Engineer: The target is a TetR family transcriptional regulator from Microbacteriaceae: MSSTSDRATSDRPTGRPRTIDPDAVSLVALRLFDEQGFDAVSMDDVATAAGVSRRSLFRLFPNKAALVWGGLDEFASRFGDALRERPSTESSSVALRAAYRIGATFPDDAVEVTRHRLRVIRANPSLEHVGAATVTSLTDAIVRFVAERDGATPDDLAVSVRAHALAAAASAALTWWALHGDGRPEDVVDRALALLA

The starting binder is a nanobody: QVQLVESGGGLVQPGGSLRLSCAASGFDVFFSYMTWVRQAPGKGPEWIATIMFMGSTYYADSTKGRFTISRDNAKNTLYLQMTSLKPEDTALYYCARMRRPRLDVDDIEYRGPGTQVTVSS

How does it sit on the target?

Analyst: It has no reliably predicted placement. Every effect described here comes from a model's rating of the interface, so structures and outcomes alike are computed, not measured. Residues are numbered sequentially along each chain, not by an antibody scheme. Each mutant is made from and compared with the template, the best design so far.

Engineer: What does Phe31→Asn do in the binder's CDR1?

Analyst: Phe31 has no assignable contacts in the starting design. The predicted effect is negative. The mutant's placement is also uncertain, so contacts cannot explain the drop.

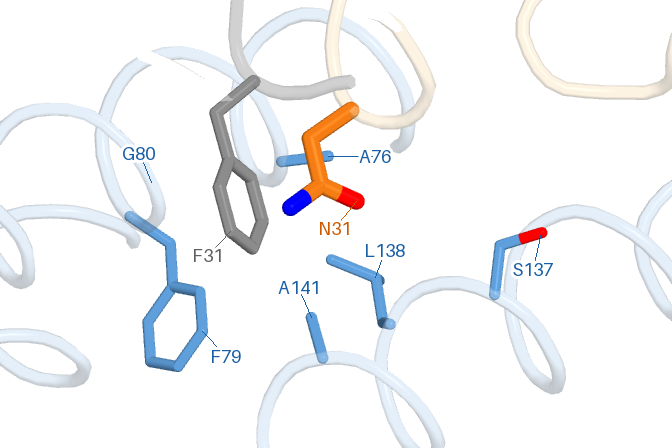
Phe31→Asn, with the old side chain gray, the new one orange, and target residues including Phe79, Gly80 and Leu138 blue. Throughout, dashed lines are the polar contacts of just the one model drawn; the text counts only contacts that most of the models share.

Engineer: And Phe31→Ile, which stays hydrophobic?

Analyst: Computed binding goes down, again without a dependable pose. Hydrophobicity alone may not be enough here, and Phe31 stays.

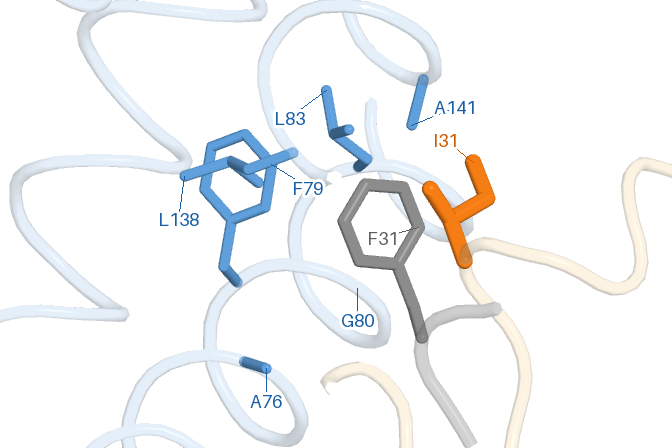
Phe31→Ile beside target Phe79, Leu83 and Leu138.

Engineer: What about Leu103→Gly in CDR3?

Analyst: Leu103 likewise has no known partners. The predicted effect is positive, and this mutant becomes the template. The binder now has a defined pose, although Gly103 makes no consistent target contact. Removing bulk or freeing the backbone may help the loop settle.

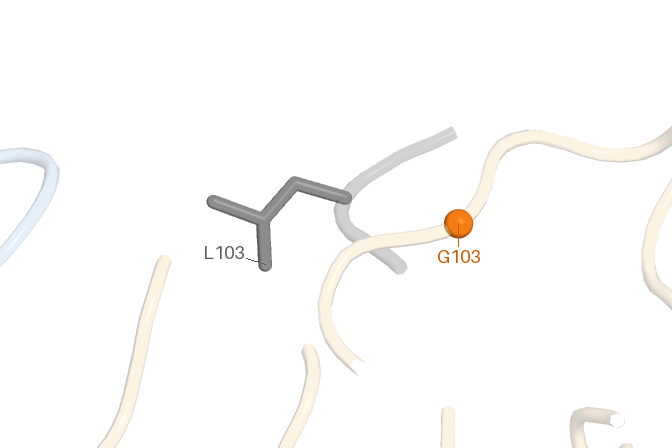
Leu103→Gly, with the old binder laid onto the new pose and no target residue near enough to draw.

Engineer: What happens next door with Arg102→Ser?

Analyst: Arg102 hydrogen-bonds to the backbone of target Leu60. Computed binding falls, so the template keeps arginine. The mutant's pose is uncertain; perhaps this template depends on a bond that serine is too short to make.

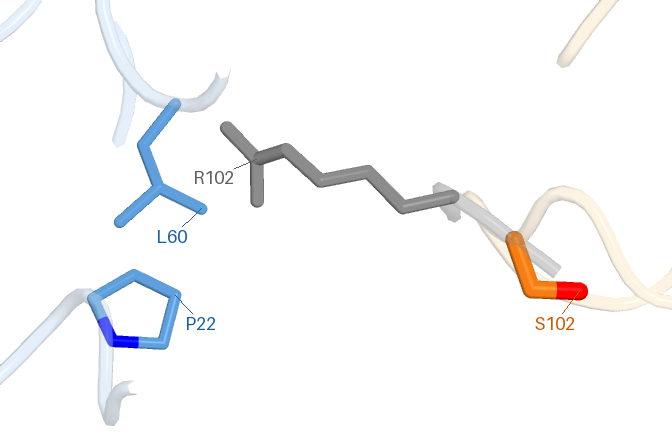
Arg102→Ser laid onto the earlier pose, near target Pro22 and Leu60.

Engineer: How does Phe30→Asn fare in CDR1?

Analyst: Phe30 rests against target Ser137 and Leu138. The predicted effect is strongly negative, and the binder can no longer be placed with confidence. A small polar amide probably cannot cover this helical surface as the ring does.

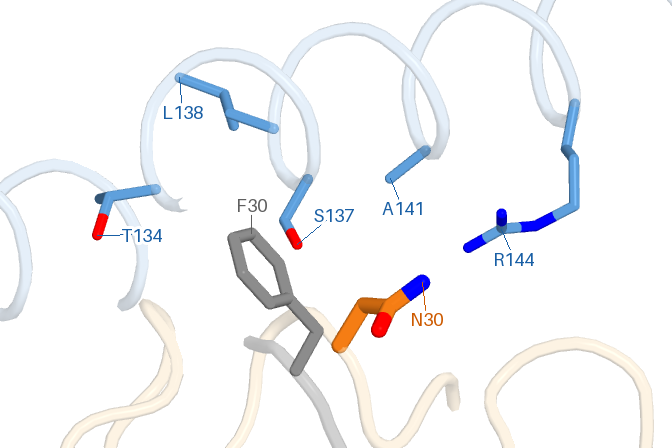
Phe30→Asn beside target Ser137, Leu138 and Ala141.

Engineer: And adding a hydroxyl in the same loop, with Phe27→Tyr?

Analyst: Phe27 lies against target Arg84. Computed binding is essentially unchanged, and the template stands. Tyr27 has no stable contact. Binder Asp28 gains a salt bridge to target Arg144, and binder Met54 meets target Asp73, while binder Asp61 and Arg102 lose their bonds to target Arg55 and Leu60. The gains and losses may cancel.

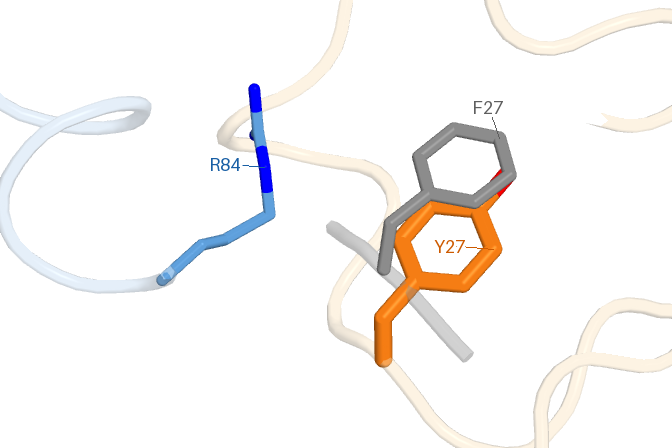
Phe27→Tyr beside target Arg84.

Engineer: What about the same change at Phe31→Tyr?

Analyst: In this template, Phe31 nestles among target Phe79, Gly80, Leu83, Leu138 and Ala141. Computed binding drops sharply, leaving no trustworthy pose. This largely nonpolar pocket probably offers a hydroxyl neither room nor a hydrogen-bond partner.

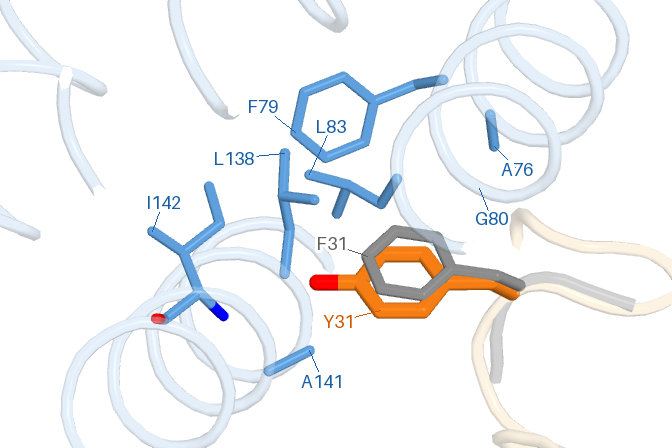
Phe31→Tyr laid onto the earlier pose, among target Phe79, Gly80, Leu83, Leu138 and Ala141.

Engineer: What does Tyr33→Ala do?

Analyst: Tyr33, in CDR1, touches target Asp73 and Ser77 and hydrogen-bonds to the Asp73 backbone. Computed binding goes up, and the substitution is carried forward. Ala33 has no lasting contact, but the pose shifts: binder Met54 and Pro101 now meet target Asp73, and Pro101 also reaches target Ser77. The bulky ring may have been holding the other loops off this helix.

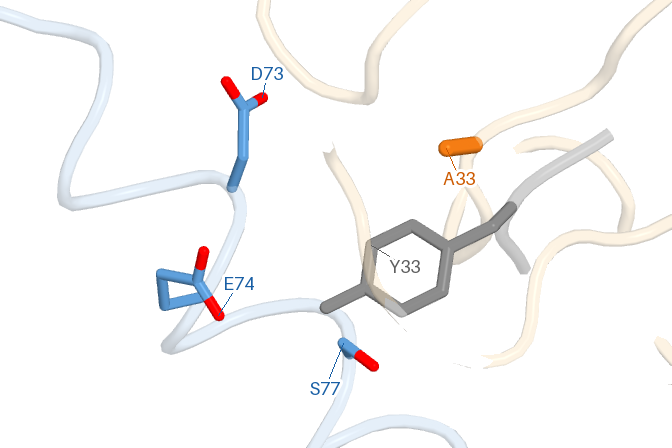
Tyr33→Ala beside target Asp73, Glu74 and Ser77.

Engineer: How does Phe30→Gln fare on that template?

Analyst: Phe30 now covers target Thr134, Ser137, Leu138 and Ala141. The predicted effect is large and negative, with no reliable placement. Glutamine is longer than asparagine yet also fares badly, suggesting that the patch needs a broad nonpolar face.

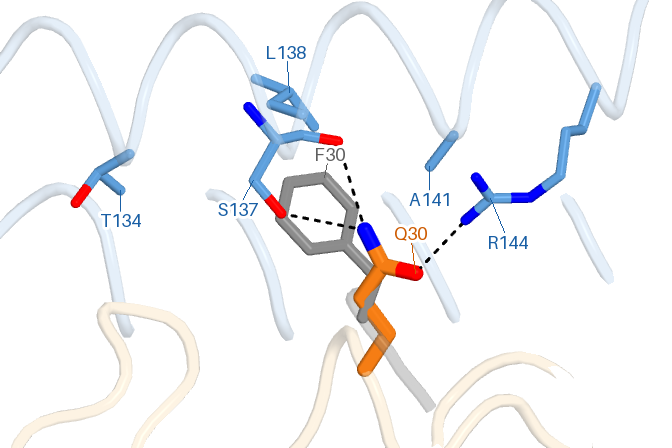
Phe30→Gln beside target Thr134, Ser137, Leu138 and Ala141.

Engineer: And Phe31→Ile in this background?

Analyst: Phe31 contacts target Phe79, Gly80, Leu138 and Ala141. Computed binding goes down steeply, and the pose becomes uncertain. Shorter, branched isoleucine probably cannot fill the space that a flat ring occupies.

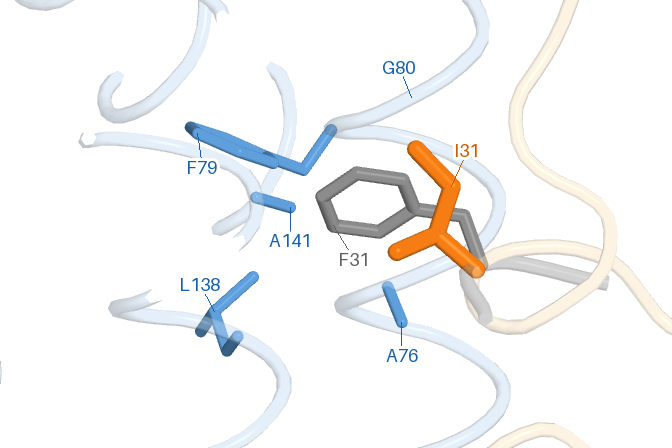
Phe31→Ile among target Phe79, Gly80, Leu138 and Ala141.

Engineer: What about Met54→Phe in CDR2?

Analyst: Met54 lies against target Trp69, Leu72, Asp73 and Thr134, and its backbone hydrogen-bonds to Asp73. The predicted effect is negative, so methionine stays. Phe54 keeps most of those contacts and adds a backbone hydrogen bond to Thr134. However, the pose moves, separating binder Phe53 from target Leu72 and binder Ser56 from target Pro62. The rigid ring seems to fit at its neighbors' expense.

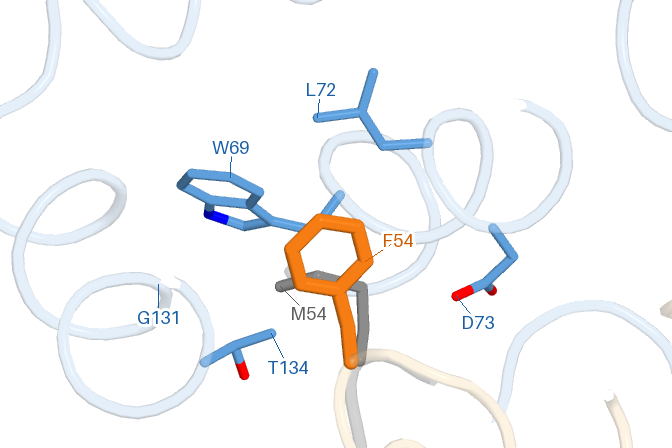
Met54→Phe beside target Trp69, Leu72, Asp73 and Thr134.

Engineer: What does Phe31→Tyr do with the binder's Ala33 in place?

Analyst: Phe31 still occupies the pocket around target Phe79 and Leu138. Computed binding falls a long way, and no convincing pose remains. Together with asparagine and isoleucine, this suggests that the pocket selects for both shape and nonpolar character.

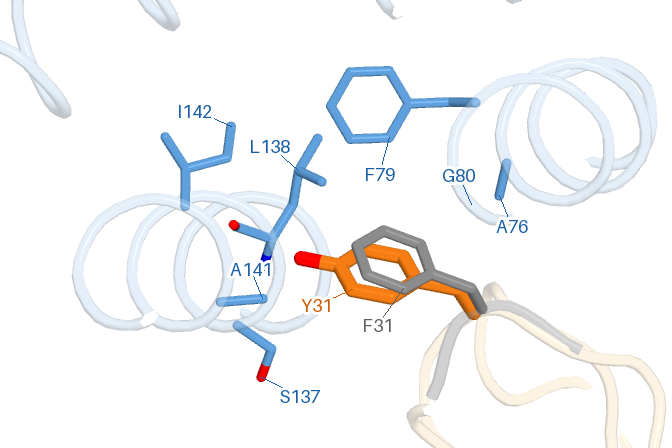
Phe31→Tyr laid onto the earlier pose, near target Phe79, Gly80, Leu138 and Ala141.

Engineer: And Arg102→Ser on the current template?

Analyst: Arg102 now touches target Pro22, hydrogen-bonds to the backbone of target Leu60 and forms a salt bridge with target Asp73. The predicted effect is positive, making this the new template. Ser102 sits against Leu60, and the binder shifts. Its Asp28 gains a salt bridge to target Arg84, while its Arg97 and Phe31 backbone gain hydrogen bonds to target Ser77. Binder Phe30 and Phe31 leave target Leu138, and binder Met54 leaves target Leu72.

The same substitution was unfavorable earlier, and the two templates differ only at position 33. With tyrosine gone, shortening residue 102 may let the binder reach a better seating.

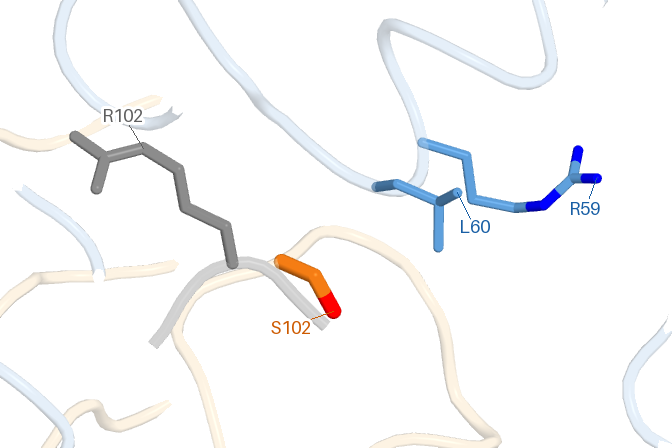
Arg102→Ser near target Arg59 and Leu60, with the old binder laid onto the new pose.

Engineer: What happens with Arg97→Asn in CDR3?

Analyst: Arg97 hydrogen-bonds to target Ser77 and forms a salt bridge with target Asp81. The predicted effect is heavily negative, so arginine is retained. Asn97 makes no steady contact, and the pose changes. The packing on target Leu138 and Leu72 returns, but binder Asp28 loses target Arg84, and binder Arg100 loses target Pro22 and Leu60. Arginine's reach and charge probably anchor the more favorable arrangement.

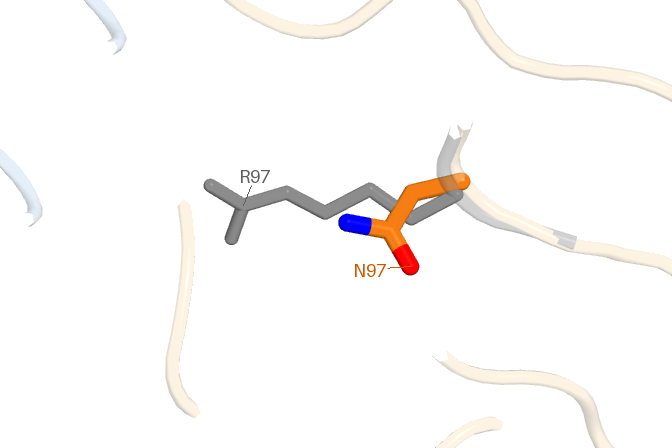
Arg97→Asn, with the old binder laid onto the new pose and no target residue close enough to show.

Engineer: How about Ser32→His in CDR1?

Analyst: Ser32 has no regular partner on the target. Computed binding rises, and histidine joins the template. His32 leans on target Ser77 and hydrogen-bonds to both it and target Asp81. Binder Arg97 gives up its bond to Ser77, and binder Arg100 and Asp104 lose packing against target Glu74 and Leu60, respectively. Histidine likely spans a gap that serine cannot, outweighing those losses.

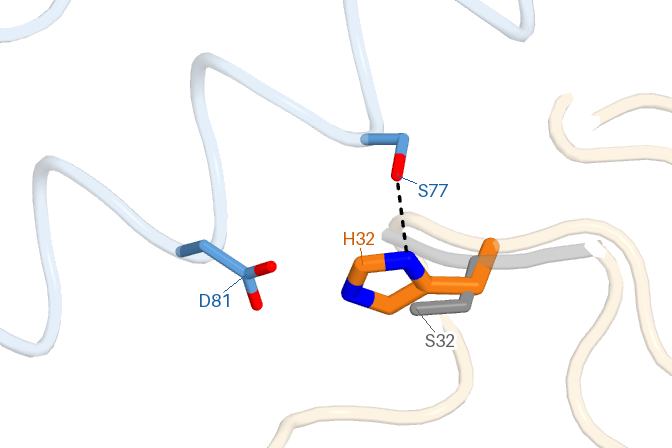
Ser32→His beside target Ser77 and Asp81.

Engineer: What does Ser102→Thr do?

Analyst: Ser102 now only grazes target Arg59 and Leu60. The predicted effect is about neutral, and serine stays. Thr102 rests on Leu60, the pose shifts, and binder Asp106 gains a salt bridge to target Arg12. The contacts do not explain why this brings no clear benefit.

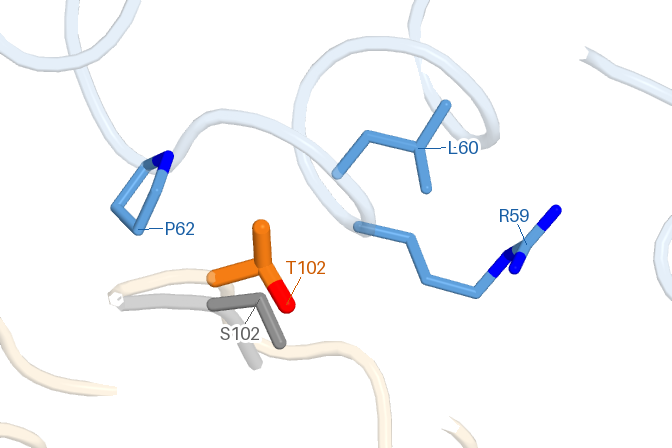
Ser102→Thr beside target Arg59, Leu60 and Pro62.

Engineer: Which design ranks best overall?

Analyst: The one carrying Ser32→His, Tyr33→Ala, Arg102→Ser and Leu103→Gly: QVQLVESGGGLVQPGGSLRLSCAASGFDVFFHAMTWVRQAPGKGPEWIATIMFMGSTYYADSTKGRFTISRDNAKNTLYLQMTSLKPEDTALYYCARMRRPSGDVDDIEYRGPGTQVTVSS

Its computed binding is far above that of the start, and its interface is predicted with confidence.

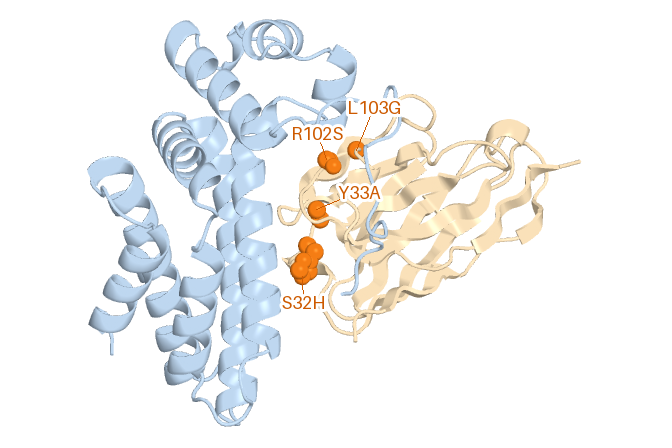
The whole final complex, with the target pale blue, the binder pale orange and side chains that differ from the start as orange spheres.

Engineer: So what does this target want from a binder?

Analyst: The predictions favor nonpolar packing against its helices. In CDR1, that means Phe30 on target Ser137, Leu138 and Ala141, and Phe31 on target Ala76, Phe79 and Gly80. In CDR2, Phe53 and flexible Met54 cover the patch around target Leu72 and Thr134.

They also favor polar side chains long enough to reach their partners: binder His32 for target Ser77 and Asp81, and positively charged binder Arg97 for that same aspartate. Binder Asp28, Arg100, Asp104 and Asp106 form modelled salt bridges with target Arg84, Glu74, Arg59 and Arg16, respectively, though no mutant tests those binder positions. Small residues are preferred at binder positions 33 and 103, and at 102 once 33 is alanine.

On the binder, the predictions argue against polar amides at 30, asparagine, isoleucine or even tyrosine at 31, phenylalanine at 54, and a short neutral side chain at 97.